A protein surface that mixes exposed hydrophobic side chains with lysine and arginine poses two chemical problems: a binder must cover the nonpolar atoms, and it must leave the nearby charges paired or solvated. The site considered here, formed by helices and loops of methylated-DNA--protein-cysteine methyltransferase, was such a surface.

Target sequence: MPSTYHKTPIGFARITEEEGFITSIYLLDGEFEETAAETPLLKTTVQQLDEYFEGKRTTFALPLKQKGTDFQQQVWEQLTKIAYGKTISYAQQSKFMNNPLGIRAIASANGKNHLVIVVPCHRVIGSDGSLTGFGCGVWRKKWLLEHEARVTGSGQTVLNL

Starting minibinder sequence: QYEDESYEEMLERLFKMSKSELLEWFEEVLKAIKKDGGPDSGEVIEEAKKQFKEFLKEYEKRQ

The two are predicted to dock like this:
Amino acid sequence: MPSTYHKTPIGFARITEEEGFITSIYLLDGEFEETAAETPLLKTTVQQLDEYFEGKRTTFALPLKQKGTDFQQQVWEQLTKIAYGKTISYAQQSKFMNNPLGIRAIASANGKNHLVIVVPCHRVIGSDGSLTGFGCGVWRKKWLLEHEARVTGSGQTVLNL
Amino acid sequence: QYEDESYEEMLERLFKMSKSELLEWFEEVLKAIKKDGGPDSGEVIEEAKKQFKEFLKEYEKRQ
């Protein structure tokens, strides 16, 4: 499985490719040796992430495939419909999925997303602006939200975070 | 703040609960919706109540 370690403003991203799909993008604490992206898909992924962090990219065009239950897949698919610079609450997410009883399970599935940034689990927040449920750490979730708000100018309310 | 359980684990747990435990669980669901609901919370609560009522029909059949 080809992989690369790529430095970002919020830590090292470990990016993994499998059978022509990006299967993991995960942000790590600690120091790593930055590695060259060995495949065209890894190079494209690194380039798109750099453009995102530079404020030049608002959408990703990558073949994505992550392992999970059917329920997790449904939650992660719903996440991809949240536009750049926008946020929704956990209650709103549960409504969009027609599953208000599952609000806590949906929040758990958000936190188990292996394709951070490109599957935008950071765009789901508490209606009071609280940040929970991000698998790569709450400080990174805050950073990503503030970044997108700054780029779009729409995140005046996100700055309450 | 939310429990770290899958949807499938949630369903299995609900059918094994006593009715009193199930009602307490549902109160926690309503609290979670109210906390996170914002302008939509009333509508989400009503849908939750409707779906819970339907779940209770299946629950009672299995008891």

All structures were modeled, and every effect on binding is a prediction drawn from them rather than a measurement. Each mutant was made from, and compared with, the best design at that point, called the parent sequence. Residues numbered up to 63 belong to the binder, and all higher numbers to the target.

## W25E

W25, in binder helix 2, lay against target L101 and was changed to glutamate. The mutant ranked worse. E25 formed a salt bridge with target R104, but the L101 contact disappeared, as did the hydrogen bond from binder Q51 to the N98 backbone. The ion pair probably could not repay the loss of hydrophobic cover.

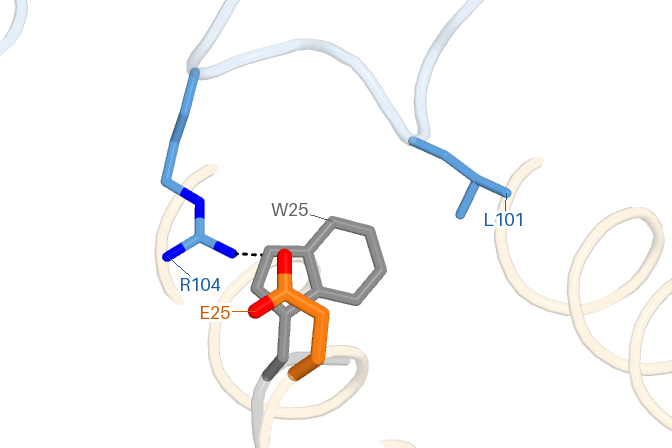
W25E beside target L101 and R104, with the old side chain in gray, the new one in orange and target residues in blue. In every panel, a dashed line is a polar contact in that particular model; only those that persist from model to model count as bonds in the text.

## E43I

Isoleucine replaced E43, a helix 3 residue that formed a salt bridge with target K95. The change was predicted to be neutral. I43 only grazed K95, suggesting that this ion pair contributed little net stability.

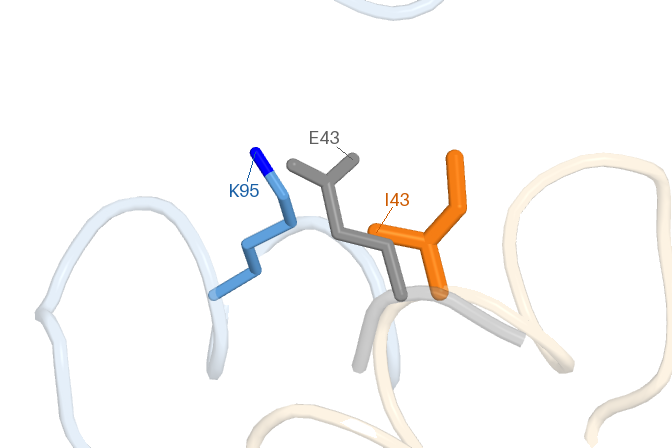
E43I and target K95.

## V29S/Q51S

Serines replaced V29 in helix 2, which contacted target L101, and Q51 in helix 3, which rested on P100 and L101 and hydrogen-bonded to the side chain and backbone of N98. This pair was predicted to be strongly deleterious. No reliable binding pose emerged. Serine was probably too small and polar to preserve the packing, although neither mutation could be singled out.

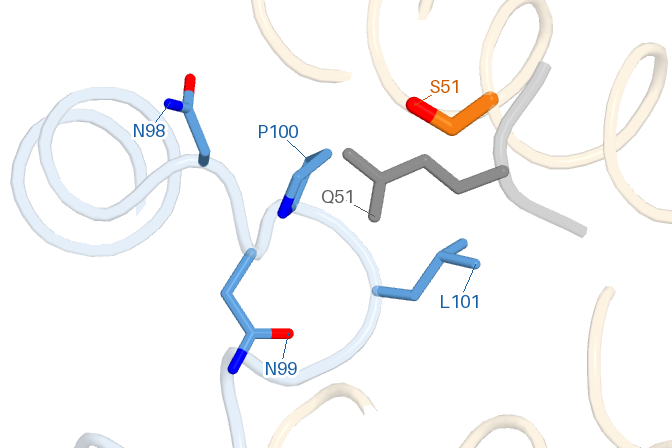
Q51S with target N98, N99, P100 and L101.

## Y2E

Y2, in the binder's N-terminal loop, leaned on target R104. With glutamate in its place, the design ranked about the same. E2 formed a salt bridge with that arginine, apparently an even exchange of packing for charge pairing.

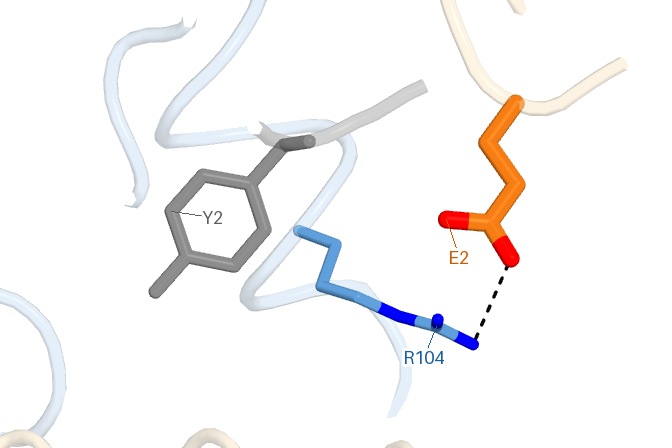
Y2E near target R104, with the old binder superimposed on the new pose.

## Y7R/G37S

This mutant altered Y7 in helix 1, which contacted target F71 and N99, and G37 in helix 2, which skimmed S89, A91 and S127. It was expected neither to help nor to hurt. R7 kept only the N99 contact, and S37 made a backbone hydrogen bond to S127. Binder D40 exchanged its K95 salt bridge for packing and a hydrogen bond with Q92, while Q51 lost its bond to the N98 backbone. Gains and losses may have canceled.

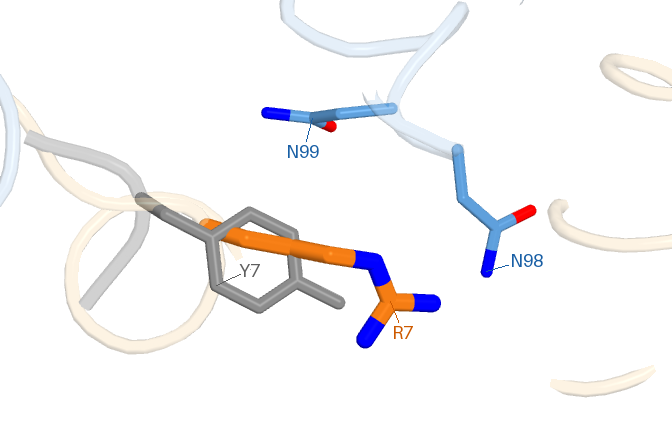
Y7R with target N98 and N99, the old binder overlaid on the new pose.

## A48W

Tryptophan was introduced at A48, where helix 3 met target P100. The mutant ranked far worse and could not be placed on the target with confidence. Alanine probably allowed a close approach to the proline ring that left no room for an indole.

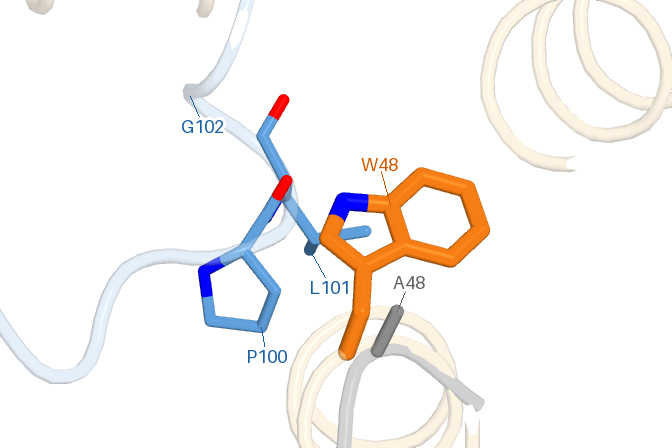
A48W overlaid on the parent pose, with target P100, L101 and G102.

## I33E

I33 in helix 2, a packing partner of target I103, became glutamate. The mutation was expected to hurt severely, and the modeled binding geometry was uncertain. A likely cause was the cost of removing water from a carboxylate to put it in a nonpolar contact.

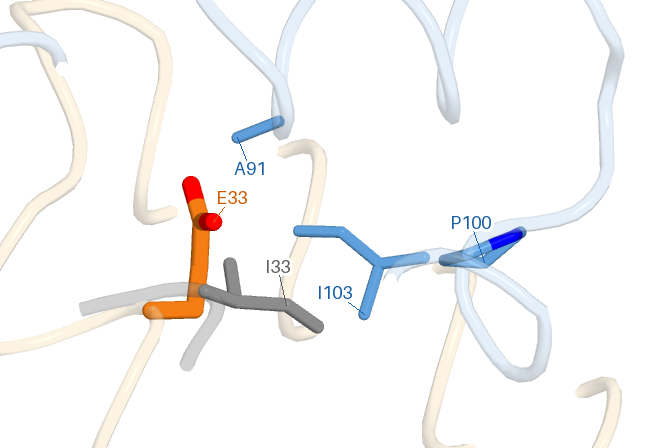
I33E placed on the parent pose, beside target A91, P100 and I103.

## G37N

G37, in marginal contact with target S89, A91 and S127, was mutated to asparagine. The substitution was predicted to be deleterious. Yet N37 hydrogen-bonded to S89 and, through its backbone, to S127, while binder D36 gained a backbone-to-backbone bond with S127. These contacts did not explain the result. Since serine had been tolerated alongside Y7R, the larger amide may have carried a steric or desolvation cost.

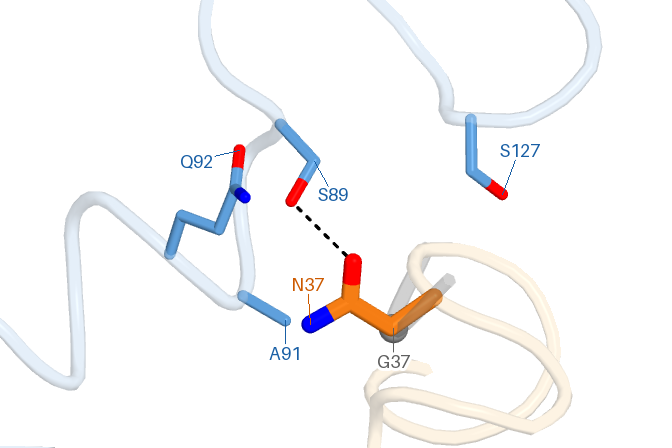
G37N among target S89, A91, Q92 and S127.

## E28Q

E28 in helix 2, which only brushed target R104, was replaced by its uncharged counterpart, glutamine. The ranking was essentially unchanged. Q28 remained at the fringe of R104, so the charge probably mattered little. A new backbone-to-backbone bond from binder D36 to S127, and packing of D40 against Q92, brought no evident benefit.

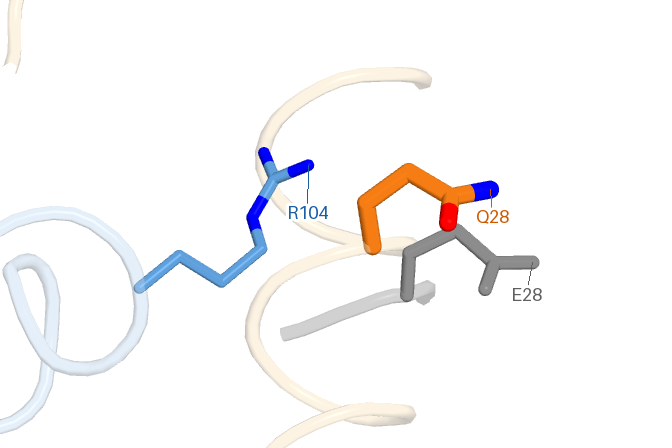
E28Q and target R104.

## V29L/A48L

Leucines replaced V29 and A48, which sat against target L101 and P100, respectively. The double mutant ranked far worse, with no dependable pose. Both positions stayed hydrophobic, so crowding was a plausible cause. That agreed with A48W, although the effects of the two leucines were not separated.

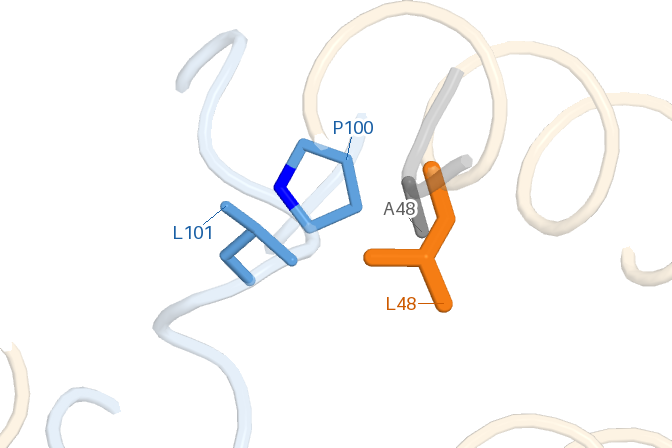
A48L next to target P100 and L101.

## Y7Q/Q51K

Glutamine replaced Y7, the partner of target F71 and N99, and lysine replaced Q51, which engaged N98, P100 and L101. Together they were predicted to be neutral. Q7 retained only N99. K51 lost the bond to the N98 backbone but still hydrogen-bonded to that residue and packed against all three. Binder D40 again turned from K95 to Q92, and E43 settled against K95. Lysine's long chain and terminal donor apparently reproduced much of glutamine's role.

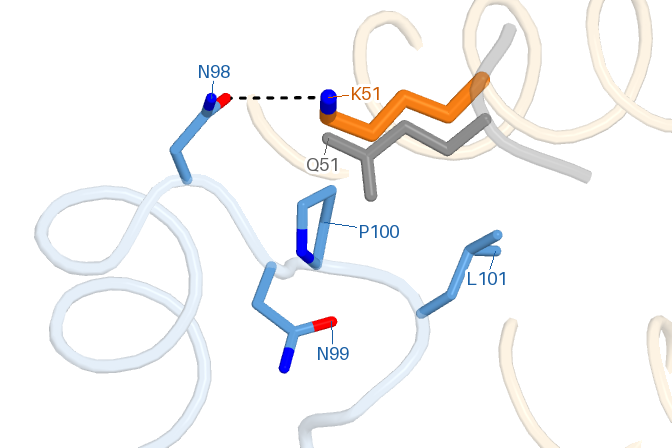
Q51K with target N98, N99, P100 and L101.

## Q51N

Asparagine shortened Q51, the hydrogen-bonding partner of target N98, by one methylene. This was expected to hurt binding. N51 still contacted P100 and L101 but made no hydrogen bond to N98. The binder also lost Y2 packing with R104 and the D40 salt bridge to K95, while E43 gained packing with K95. Given the tolerance of lysine, reach seemed more important here than the amide itself.

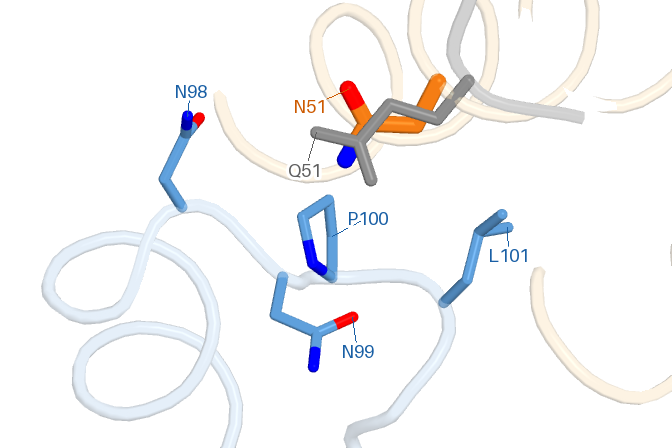
Q51N alongside target N98, N99, P100 and L101.

## E47F

E47 in helix 3 rested on target P100 and was exchanged for phenylalanine. The mutant ranked level with the parent sequence. The ring spread across K95, N98 and P100, but binder Q51 lost its side-chain bond to N98, and Y2 left R104. These losses may have offset the broader packing.

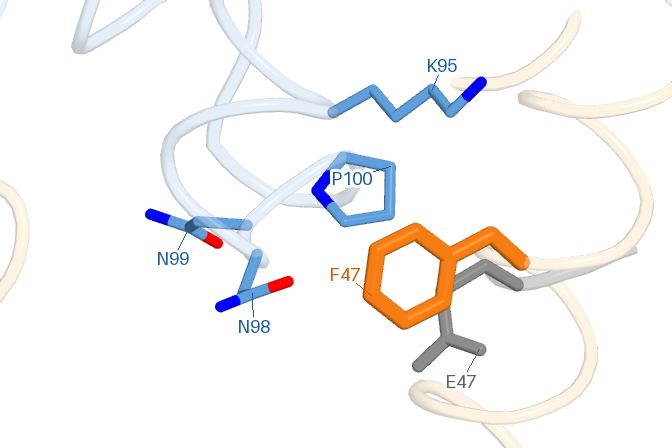
E47F with target K95, N98, N99 and P100.

## A32I

A32 in helix 2, which scarcely reached target I103, was enlarged to isoleucine. The mutation was predicted to be beneficial and entered the parent sequence. I32 packed against both I103 and R104. The branched side chain probably filled unused space, covering the target isoleucine and the aliphatic part of the arginine.

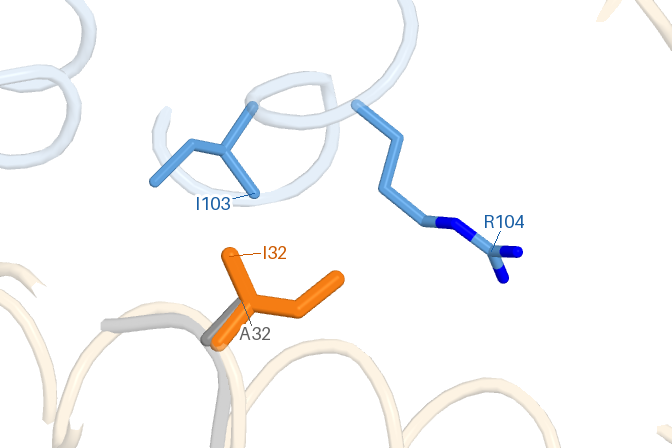
A32I beside target I103 and R104.

## V29M

In the A32I background, methionine replaced V29, a neighbor of target L101. The resulting design ranked worse. M29 contacted R104 instead of L101, and binder Q51 also lost L101, although I33 gained P100. The longer side chain seemed to disturb the fit around the target leucine.

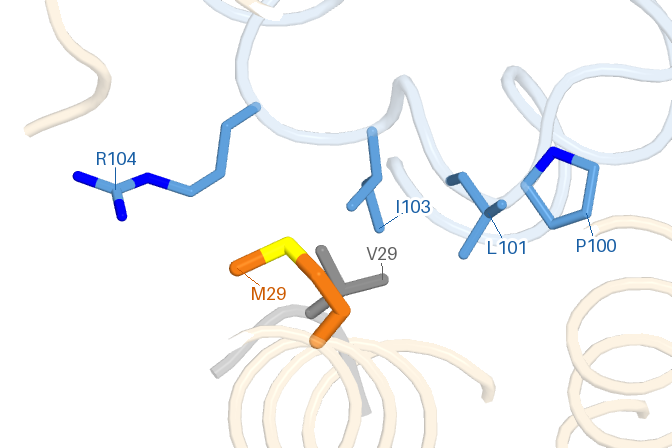
V29M among target P100, L101, I103 and R104.

## S6G

S6, in the loop preceding helix 1, had no persistent target contact and was changed to glycine. This was expected to help, and the parent sequence became S6G/A32I. G6 made no persistent contact either, but neighboring Y7 gained packing with target A105. The effect was probably indirect, perhaps through backbone freedom that let the N-terminal segment reposition.

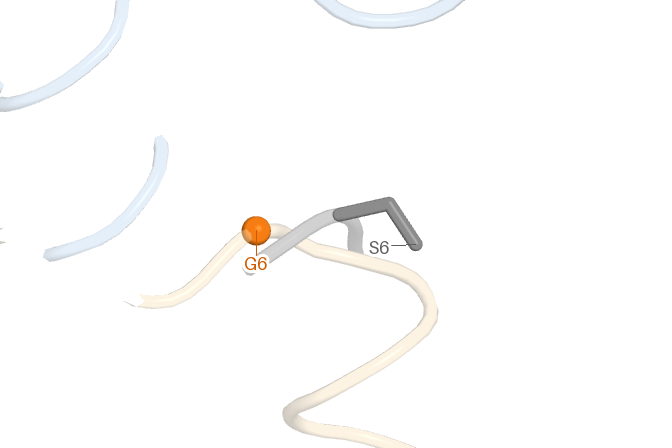
S6G, with the old binder superimposed on the new pose and no target residue near enough to draw.

## S41Q

Glutamine replaced S41, a helix 3 residue without a stable target partner. The predicted effect was neutral. Q41 found no partner either, consistent with one polar side chain replacing another outside the interface.

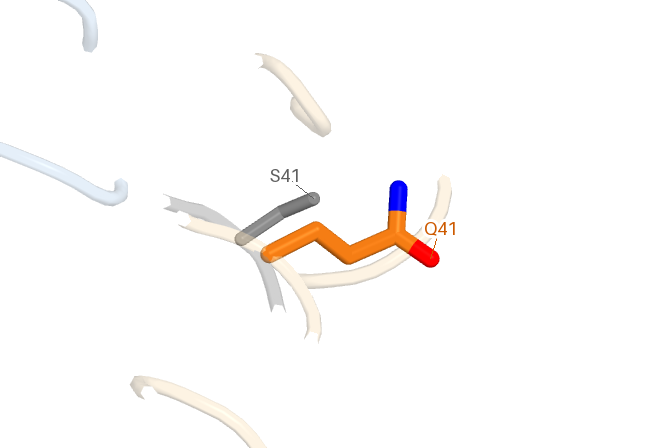
S41Q, with no target residue close enough to show.

## V29W/D36T

Two helix 2 positions changed together. In the current parent sequence, V29 lightly touched target P100, L101, I103 and R104. D36 lay against Y90, hydrogen-bonded to the Y90 and A91 backbone, and bonded through its own backbone to S127. The mutant was predicted to be highly deleterious, and its pose was unresolved. Tryptophan may have crowded the interface, and threonine may have failed to replace the carboxylate as an acceptor for backbone amides; either could have sufficed.

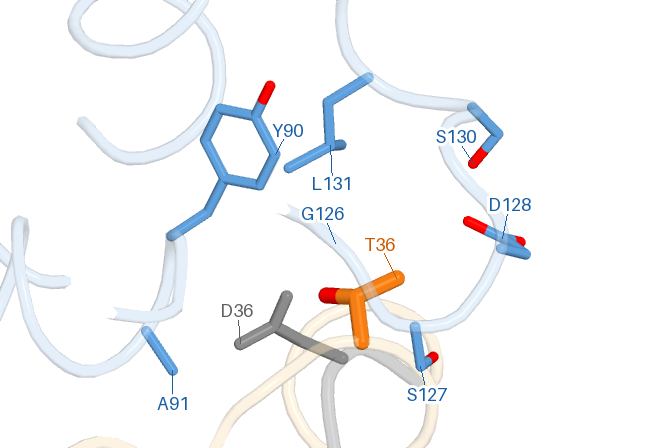
D36T overlaid on the parent pose, with target residues including Y90, A91, G126 and S127.

## Y7P/E43D

Proline replaced Y7, which by then contacted target F71, N99, G102 and A105, and aspartate replaced E43, the salt-bridge partner of K95. The mutant ranked better, and both mutations were retained. P7 kept only F71, while D43 preserved the salt bridge and added packing with K95. Binder E3 lost a backbone hydrogen bond to S108 but paired with K112, D4 hydrogen-bonded to Q72, and M10 reached L101. Proline often suits the start of a helix and may have reoriented the adjacent acidic loop, but its contribution was not isolated from that of E43D.

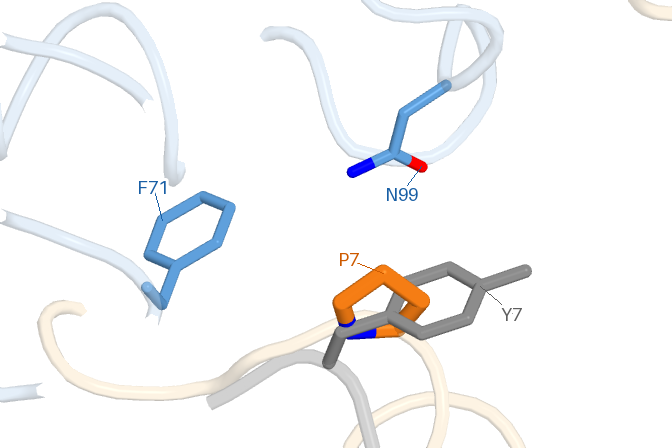
Y7P with target F71 and N99, the old binder overlaid on the new pose.

## Resulting design and site preferences

The best design, S6G/Y7P/A32I/E43D, ranked far better than the starting sequence, and its interface was predicted with confidence.

Final sequence: QYEDEGPEEMLERLFKMSKSELLEWFEEVLKIIKKDGGPDSGDVIEEAKKQFKEFLKEYEKRQ

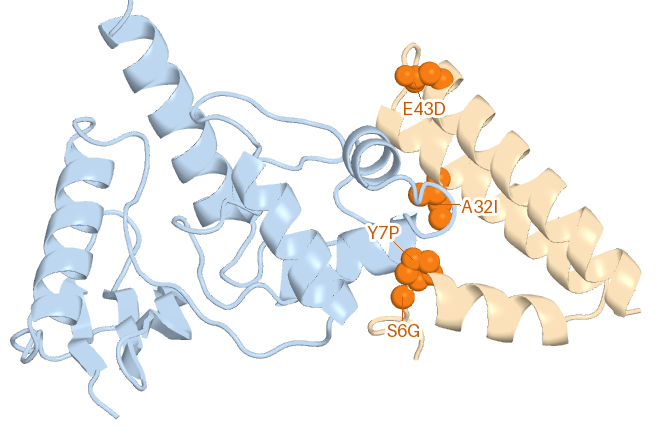
The final complex, with the target in pale blue, the binder in pale orange and side chains that differ from the start as orange spheres.

The predictions favored a closely fitted hydrophobic face over target P100, L101 and I103. Binder M10, W25, F26 and V29 surrounded L101, I32 and I33 covered I103, and I33, E47, A48 and Q51 met P100. Size preferences were local: isoleucine was favored over alanine at position 32, whereas compact valine at 29 and alanine at 48 outranked every mutant that changed them.

Around this core, the models favored a polar side chain at 51 long enough to hydrogen-bond to target N98. The best design also kept D36 against the Y90 and A91 backbone, although that position was never varied alone. Glycine was favored at 6, as was P7 together with D43, in an arrangement that put binder E3 and D4 near target K112. Positions 2, 28, 41, 43 and 47 tolerated the single mutations tried.

The predictions argued against placing charge at 25 or 33, adding bulk at 29 or 48, shortening residue 51, or introducing asparagine at 37. Extra hydrogen bonds and salt bridges did not by themselves improve predicted binding, and preserving the nonpolar fit appeared to matter more.